User: What chemical problem does this site pose for a nanobody? The target is an HPt domain-containing protein from Bacteroidota.

Target: MEQPNLNYIKELSGGDAGFEKKLIGVVQTELPQEIAEYEGNMNDSAFAKAAENVHKIKHKLGIVGLEKGYELAIAYEDELKEGKSTLKEEFDSILTAVIHFIKDL

Starting nanobody: QVQLVESGGGLVQPGGSLRLSCAASGSLFDAYLIGWYRQAPGEQRESVASMTSDGLTNYADSVKGRFTISRDNAKNTVALQMNSLKPEDTAVYYCHAFVFVDGKARNYWGQGTQVTVSS

Predicted starting complex, target first:
């Protein structure tokens, strides 16, 4: 079972503590906003716009170490562009886990 | 697989400007971070500038205010505008991408382009 973590953020920052804090801060600030936009677009059945939200969200899943979640998000983004939402429930449960993780940072 | 090719290097006088470009074969759409590193003779490779897909930029202290990283998604390219160049900016400049492939992070490097700042 994969768990969120900061390993990629630390790699990207390359020992620059200021950059590390900036990366963490971006996730903590933007991910809740991106999720809220995603939920609004899904509630409106605006699947093309929801796919744009998923595109941004998946990068944040990747940098917090959710490699399988990233691959799911690719498939979900693609099906949303086709007007399908069969992966929604699985994707939303990943979002719940990540939100809990970033709150405890 | 992503391949990166740099261009735009050359010889320039101190105070001059150059614009480096990095063309990607393969999609940079899934690159989380793109950037530029440089290596002078006898020196270690150092990060110069980077940009995340979120638009967050980071610059080495030695280039802040003089260099600007940018991205052109339509052309699948990344650029480094270098202004007010100094002799200490002389180096081989490498394009770099941090990309998720099959959910795993991969680092891609170009072959480099020479920048020489000299009278």

Expert: The nanobody must cover a greasy helical patch (Tyr8, Leu12, Phe19, Leu23, Val26, Ile63) while accommodating the glutamates, lysines and histidines around it. Every structure and outcome here is computed, with effects judged from a model's rating of the interface and nothing measured in a lab. Numbering runs sequentially along each chain, not by an antibody scheme.

User: What does the first candidate, T52I/N107H, do?

Expert: The modelled interface improves. In CDR2, Thr52 only grazes target Leu23, whereas isoleucine rests against Leu23 and Val26, plausibly a better match for those nonpolar side chains. In CDR3, His107 keeps the asparagine's hydrogen bond to target Glu11. Both mutations carry forward.

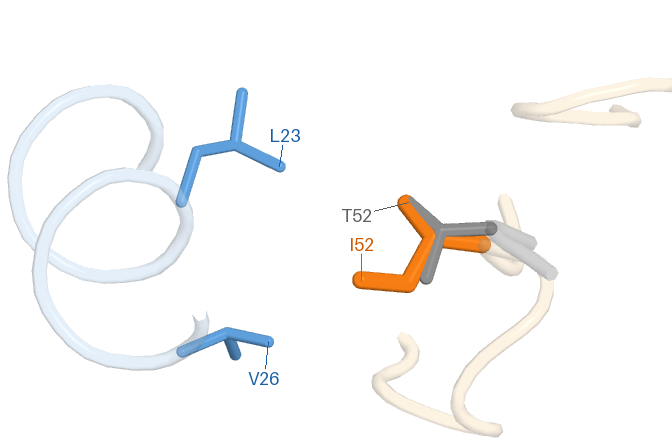
T52I beside target Leu23 and Val26, with the old side chain gray, the new one orange and target residues blue. Each close-up shows one of several predicted models, with close polar atoms joined by dashes; the discussion ignores those that don't recur across predictions.

User: What about F29E/F98L on that new background?

Expert: It is predicted to weaken binding sharply, and no reliable pose emerges. The lost rings are Phe29 in CDR1, against target His55, and Phe98 in CDR3, against target Tyr8, Leu12 and Ile63. Either loss could be responsible.

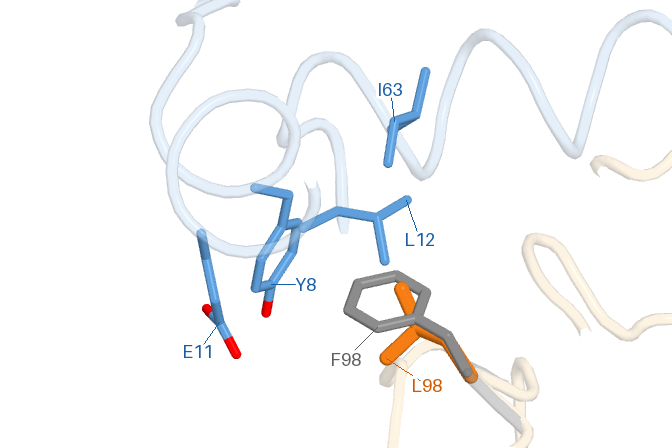
F98L laid onto the earlier design's pose, near target Tyr8, Leu12 and Ile63.

User: And L56H/G103L?

Expert: The modelled interaction gets much weaker, with no trustworthy placement. Leu56 in CDR2 normally touches target Lys22 and Val26, and the backbone of Gly103 in CDR3 hydrogen-bonds to target Glu71. Histidine adds polarity and leucine may constrain the loop, but those explanations are guesses.

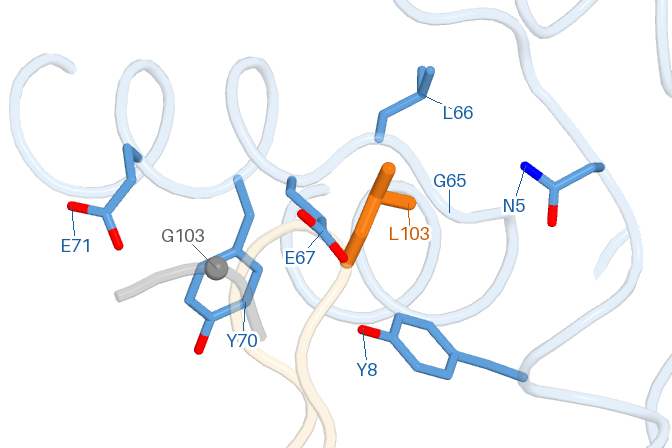
G103L laid onto the earlier design's pose, near target Glu67, Tyr70 and Glu71.

User: How does S53I/D54S fare in CDR2?

Expert: The predicted effect is positive. Ile53 trades serine's hydrogen bond to target His59 for packing against it. Asp54 forms a salt bridge with target Lys60 but sits near the like charges of Glu30 and Glu34; serine gives up the bridge and hydrogen-bonds to Glu30, probably easing repulsion. Binder Asp30 also gains a hydrogen bond to target His55. This becomes the best design so far.

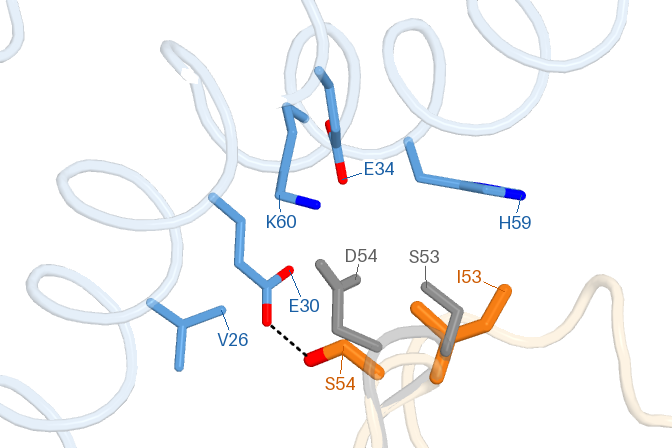
S53I and D54S near target Glu30, Glu34, His59 and Lys60.

User: What happens with F100Y/D102Y in CDR3?

Expert: The modelled interface deteriorates badly. Phe100 nestles among target Tyr8, Gly62, Ile63 and Tyr70. Tyrosine hydrogen-bonds to the backbone of Gly62 and Ile63 but stops packing against Ile63, so its hydroxyl may suit this spot poorly. Residue 102 only skims target Glu71 either way, and binder Asp30 loses its bond to His55.

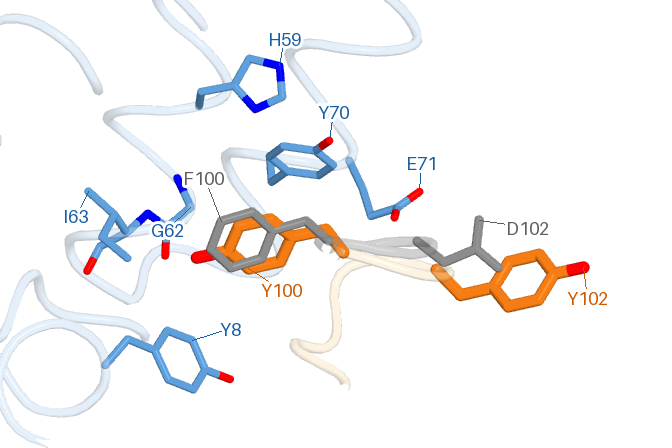
F100Y and D102Y near target Gly62, Ile63, Tyr70 and Glu71.

User: What about F29N/G103L?

Expert: This pair is predicted to destabilize the complex. Asn29 gives up the ring's contact with target His55 and only brushes His59. Leu103 reaches target Glu71, but binder Lys104 loses its salt bridge to Glu67, and binder Asp30 its bond to His55. The new contact seems poor compensation.

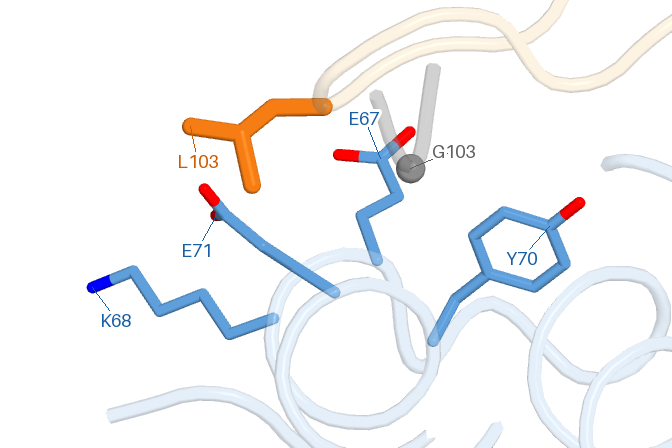
G103L near target Glu67, Tyr70 and Glu71.

User: And S50P/F98Y?

Expert: The predicted effect is about neutral. Pro50 in CDR2 meets target Phe19 more fully than serine does. Tyr98 keeps contact with target Leu12 and hydrogen-bonds to Glu11 and the Tyr8 backbone, while binder His107 loses its own bond to Glu11. Gains and losses may cancel, and neither mutation is kept.

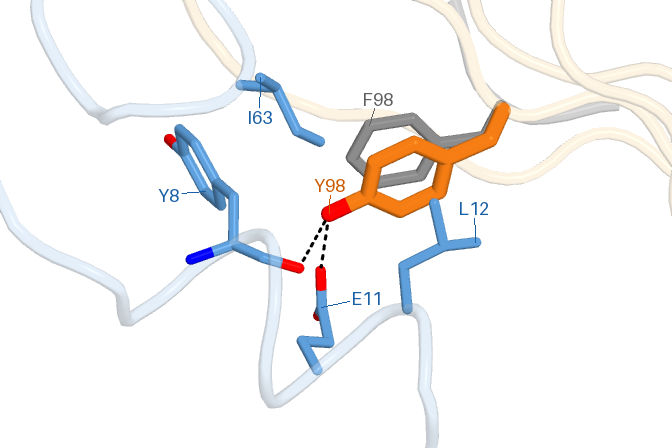
F98Y among target Tyr8, Glu11, Leu12 and Ile63.

User: What does Y32N/F100R do?

Expert: The modelled interaction gets far weaker, leaving no dependable pose. Tyr32 in CDR1 covers target Leu12, His59 and Ile63, and Phe100 also leans on Ile63. A small amide and a charged side chain are probably poor replacements on so nonpolar a surface.

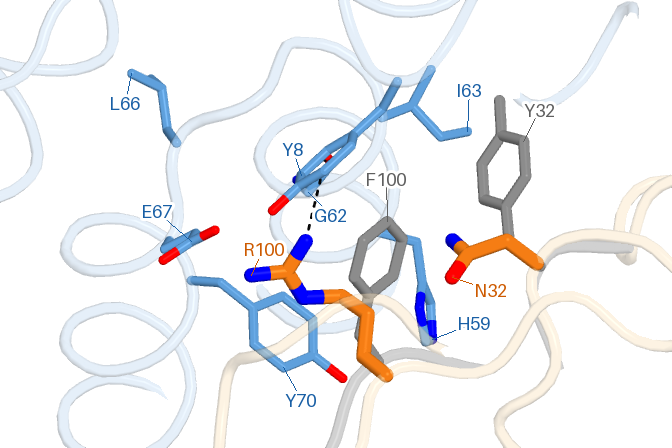
Y32N and F100R near target Tyr8, His59, Ile63 and Tyr70.

User: How about Y32F/S54D?

Expert: It is predicted to weaken binding. Phe32 keeps target Leu12 and Ile63 but exchanges His59 for Leu23. Asp54 regains the salt bridge to target Lys60, along with the unfavorable proximity to Glu30 and Glu34. That fits the repulsion idea, though the missing tyrosine hydroxyl could also matter.

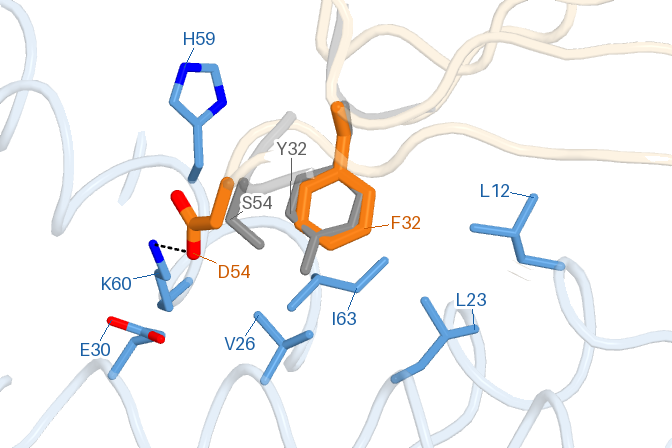
Y32F and S54D near target Leu23, Glu30, His59 and Lys60.

User: What comes of F29K/N58G?

Expert: The predicted effect is negative. Lys29 finds no lasting partner in place of target His55. Asn58 in CDR2 lies against target Phe19 and hydrogen-bonds to Lys22, whereas glycine hardly reaches Phe19. Both mutations remove contacts, so either may contribute.

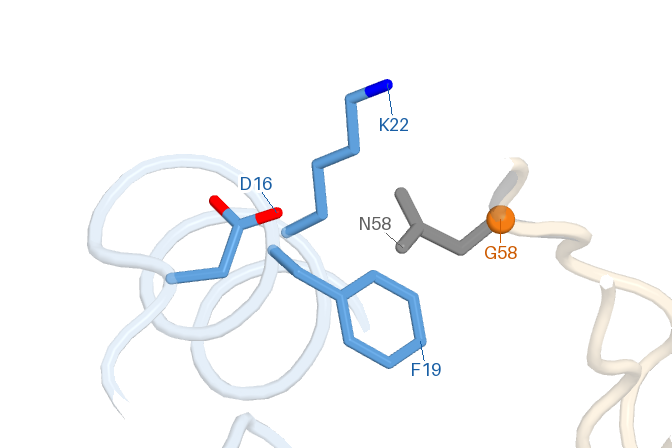
N58G near target Asp16, Phe19 and Lys22.

User: And I53D/F98W?

Expert: The modelled interface deteriorates. Asp53 replaces packing against target His59 with a hydrogen bond. Trp98 keeps target Tyr8 and Leu12 and reaches Ile63, but binder Phe100 loses Ile63, suggesting that the larger ring competes for that surface.

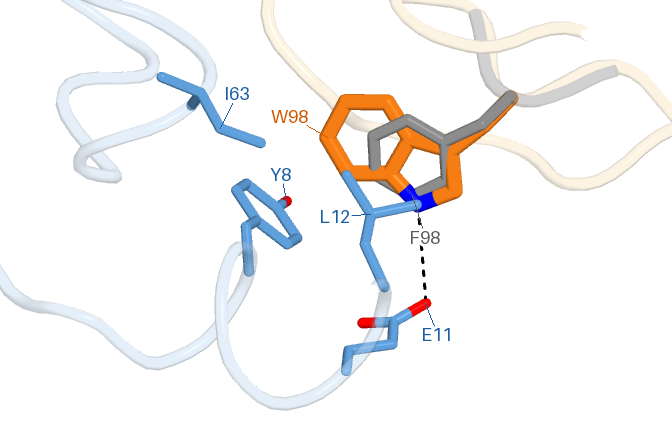
F98W among target Tyr8, Leu12 and Ile63.

User: What about F100V/G103H?

Expert: The pair is predicted to destabilize the complex severely, and the model cannot settle on a pose. Valine is probably too short to span target Tyr8, Gly62, Ile63 and Tyr70 as Phe100 does. Histidine also adds bulk where Gly103 just skirts target Glu67, Tyr70 and Glu71.

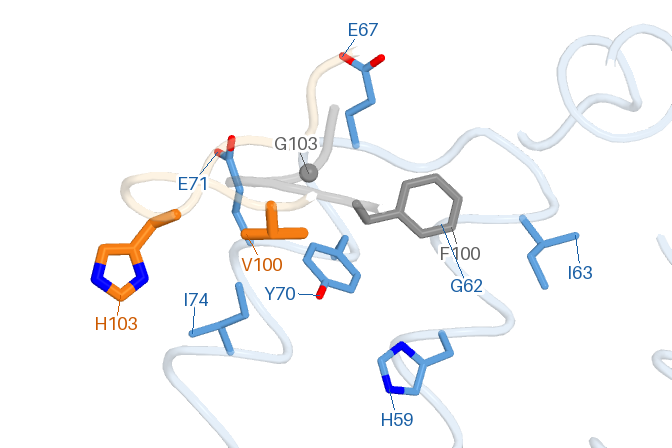
F100V and G103H near target Ile63, Glu67, Tyr70 and Glu71.

User: How does N58W/F98I fare?

Expert: The predicted effect is strongly negative, again without a credible pose. Tryptophan removes the amide that bonds to target Lys22, and isoleucine removes the ring against target Tyr8 and Leu12. As with Leu98, being hydrophobic may not be enough, although neither aliphatic residue is tested alone.

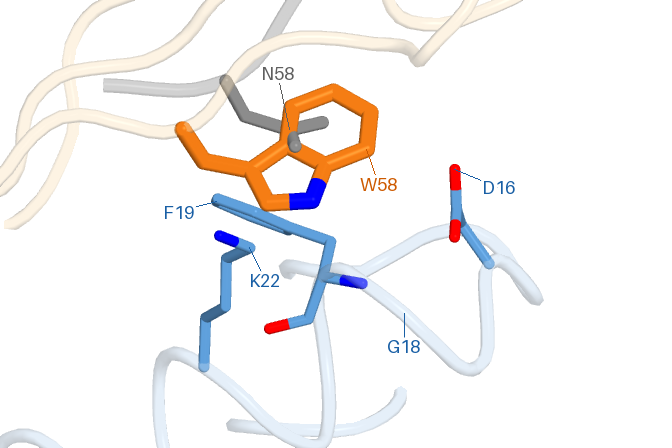
N58W near target Asp16, Phe19 and Lys22.

User: What does S54N/A105G do?

Expert: The modelled interaction gets stronger. Asn54 keeps the hydrogen bond to target Glu30 and adds packing against Glu30 and Val26, apparently gaining reach without charge. In CDR3, Gly105 swaps alanine's contact with target Tyr8 for a backbone hydrogen bond to it. Binder Ser50 and Thr57 gain contacts with target Phe19 and Lys22 respectively, while binder Tyr32 and Leu33 lose Leu12. Both mutations join the best design so far.

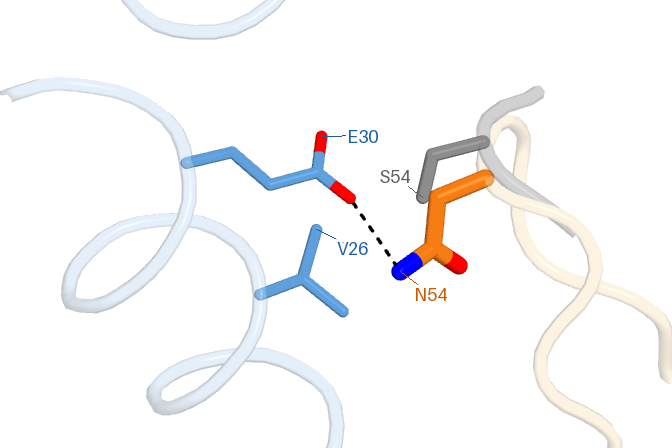
S54N beside target Val26 and Glu30.

User: And T57S/N58L?

Expert: This candidate is predicted to weaken binding. Leu58 touches target Phe19, Lys22 and Leu23, but the hydrogen bonds to Lys22 from the Asn58 side chain and Thr57 backbone both disappear, as does binder Asp30's bond to His55. Extra nonpolar contact seems not to repay those losses.

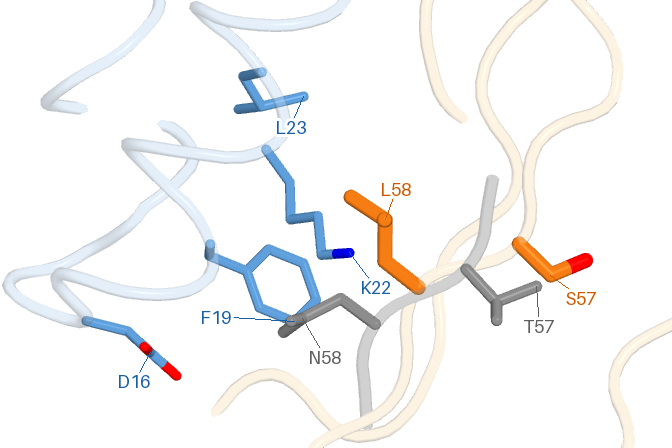
T57S and N58L near target Phe19, Lys22 and Leu23.

User: What about I53P/F100R?

Expert: The modelled interface deteriorates greatly, with no convincing pose. Proline replaces the isoleucine against target His59 and may distort CDR2, while arginine again puts charge where Phe100 meets target Ile63 and its neighbors.

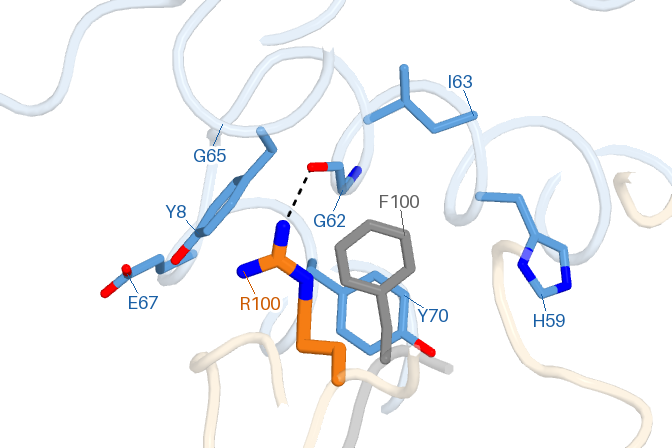
F100R near target Tyr8, Gly62, Ile63 and Tyr70.

User: Which design comes out best overall?

Expert: The one carrying T52I/S53I/D54N/A105G/N107H. Its modelled interface is confident and much improved over the start.

Final nanobody: QVQLVESGGGLVQPGGSLRLSCAASGSLFDAYLIGWYRQAPGEQRESVASMIINGLTNYADSVKGRFTISRDNAKNTVALQMNSLKPEDTAVYYCHAFVFVDGKGRHYWGQGTQVTVSS

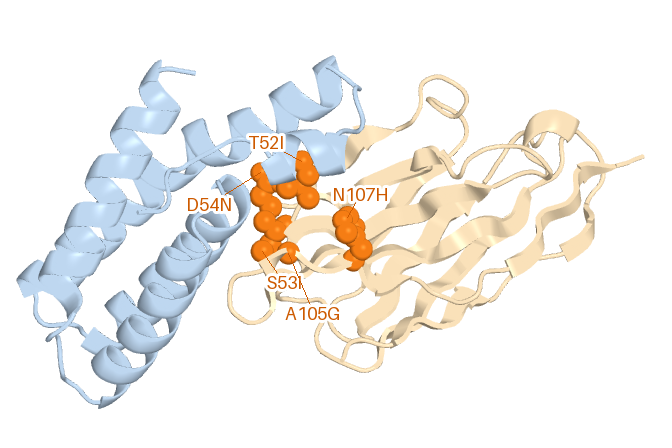
The final complex, with the target pale blue, the binder pale orange and side chains that differ from the start as orange spheres.

User: So what does this target want from a binder?

Expert: The predictions favor a nonpolar center with well-placed polar partners around it, though paired mutations make each preference an inference. Binder Phe100 covers target Tyr8, Gly62, Ile63 and Tyr70; Phe98 covers Tyr8 and Leu12, with tyrosine apparently tolerated; and Tyr32 covers His59 and Ile63. Isoleucine suits binder position 52, against Phe19, Leu23 and Val26, and position 53, against His59.

At the rim, they favor a neutral hydrogen-bonding residue at binder position 54 for target Glu30, and Asn58 for Lys22. Binder Asp30, Lys104, Gly105 and His107 pair with target His55, Glu67, Tyr8 and Glu11 respectively.

The predictions argue against aspartate at binder position 54, aliphatic residues or tryptophan at 98, bulk at 103, and polar replacements for Phe29. Phe100 looks least safe to change, since every candidate that alters it fares far worse in the model.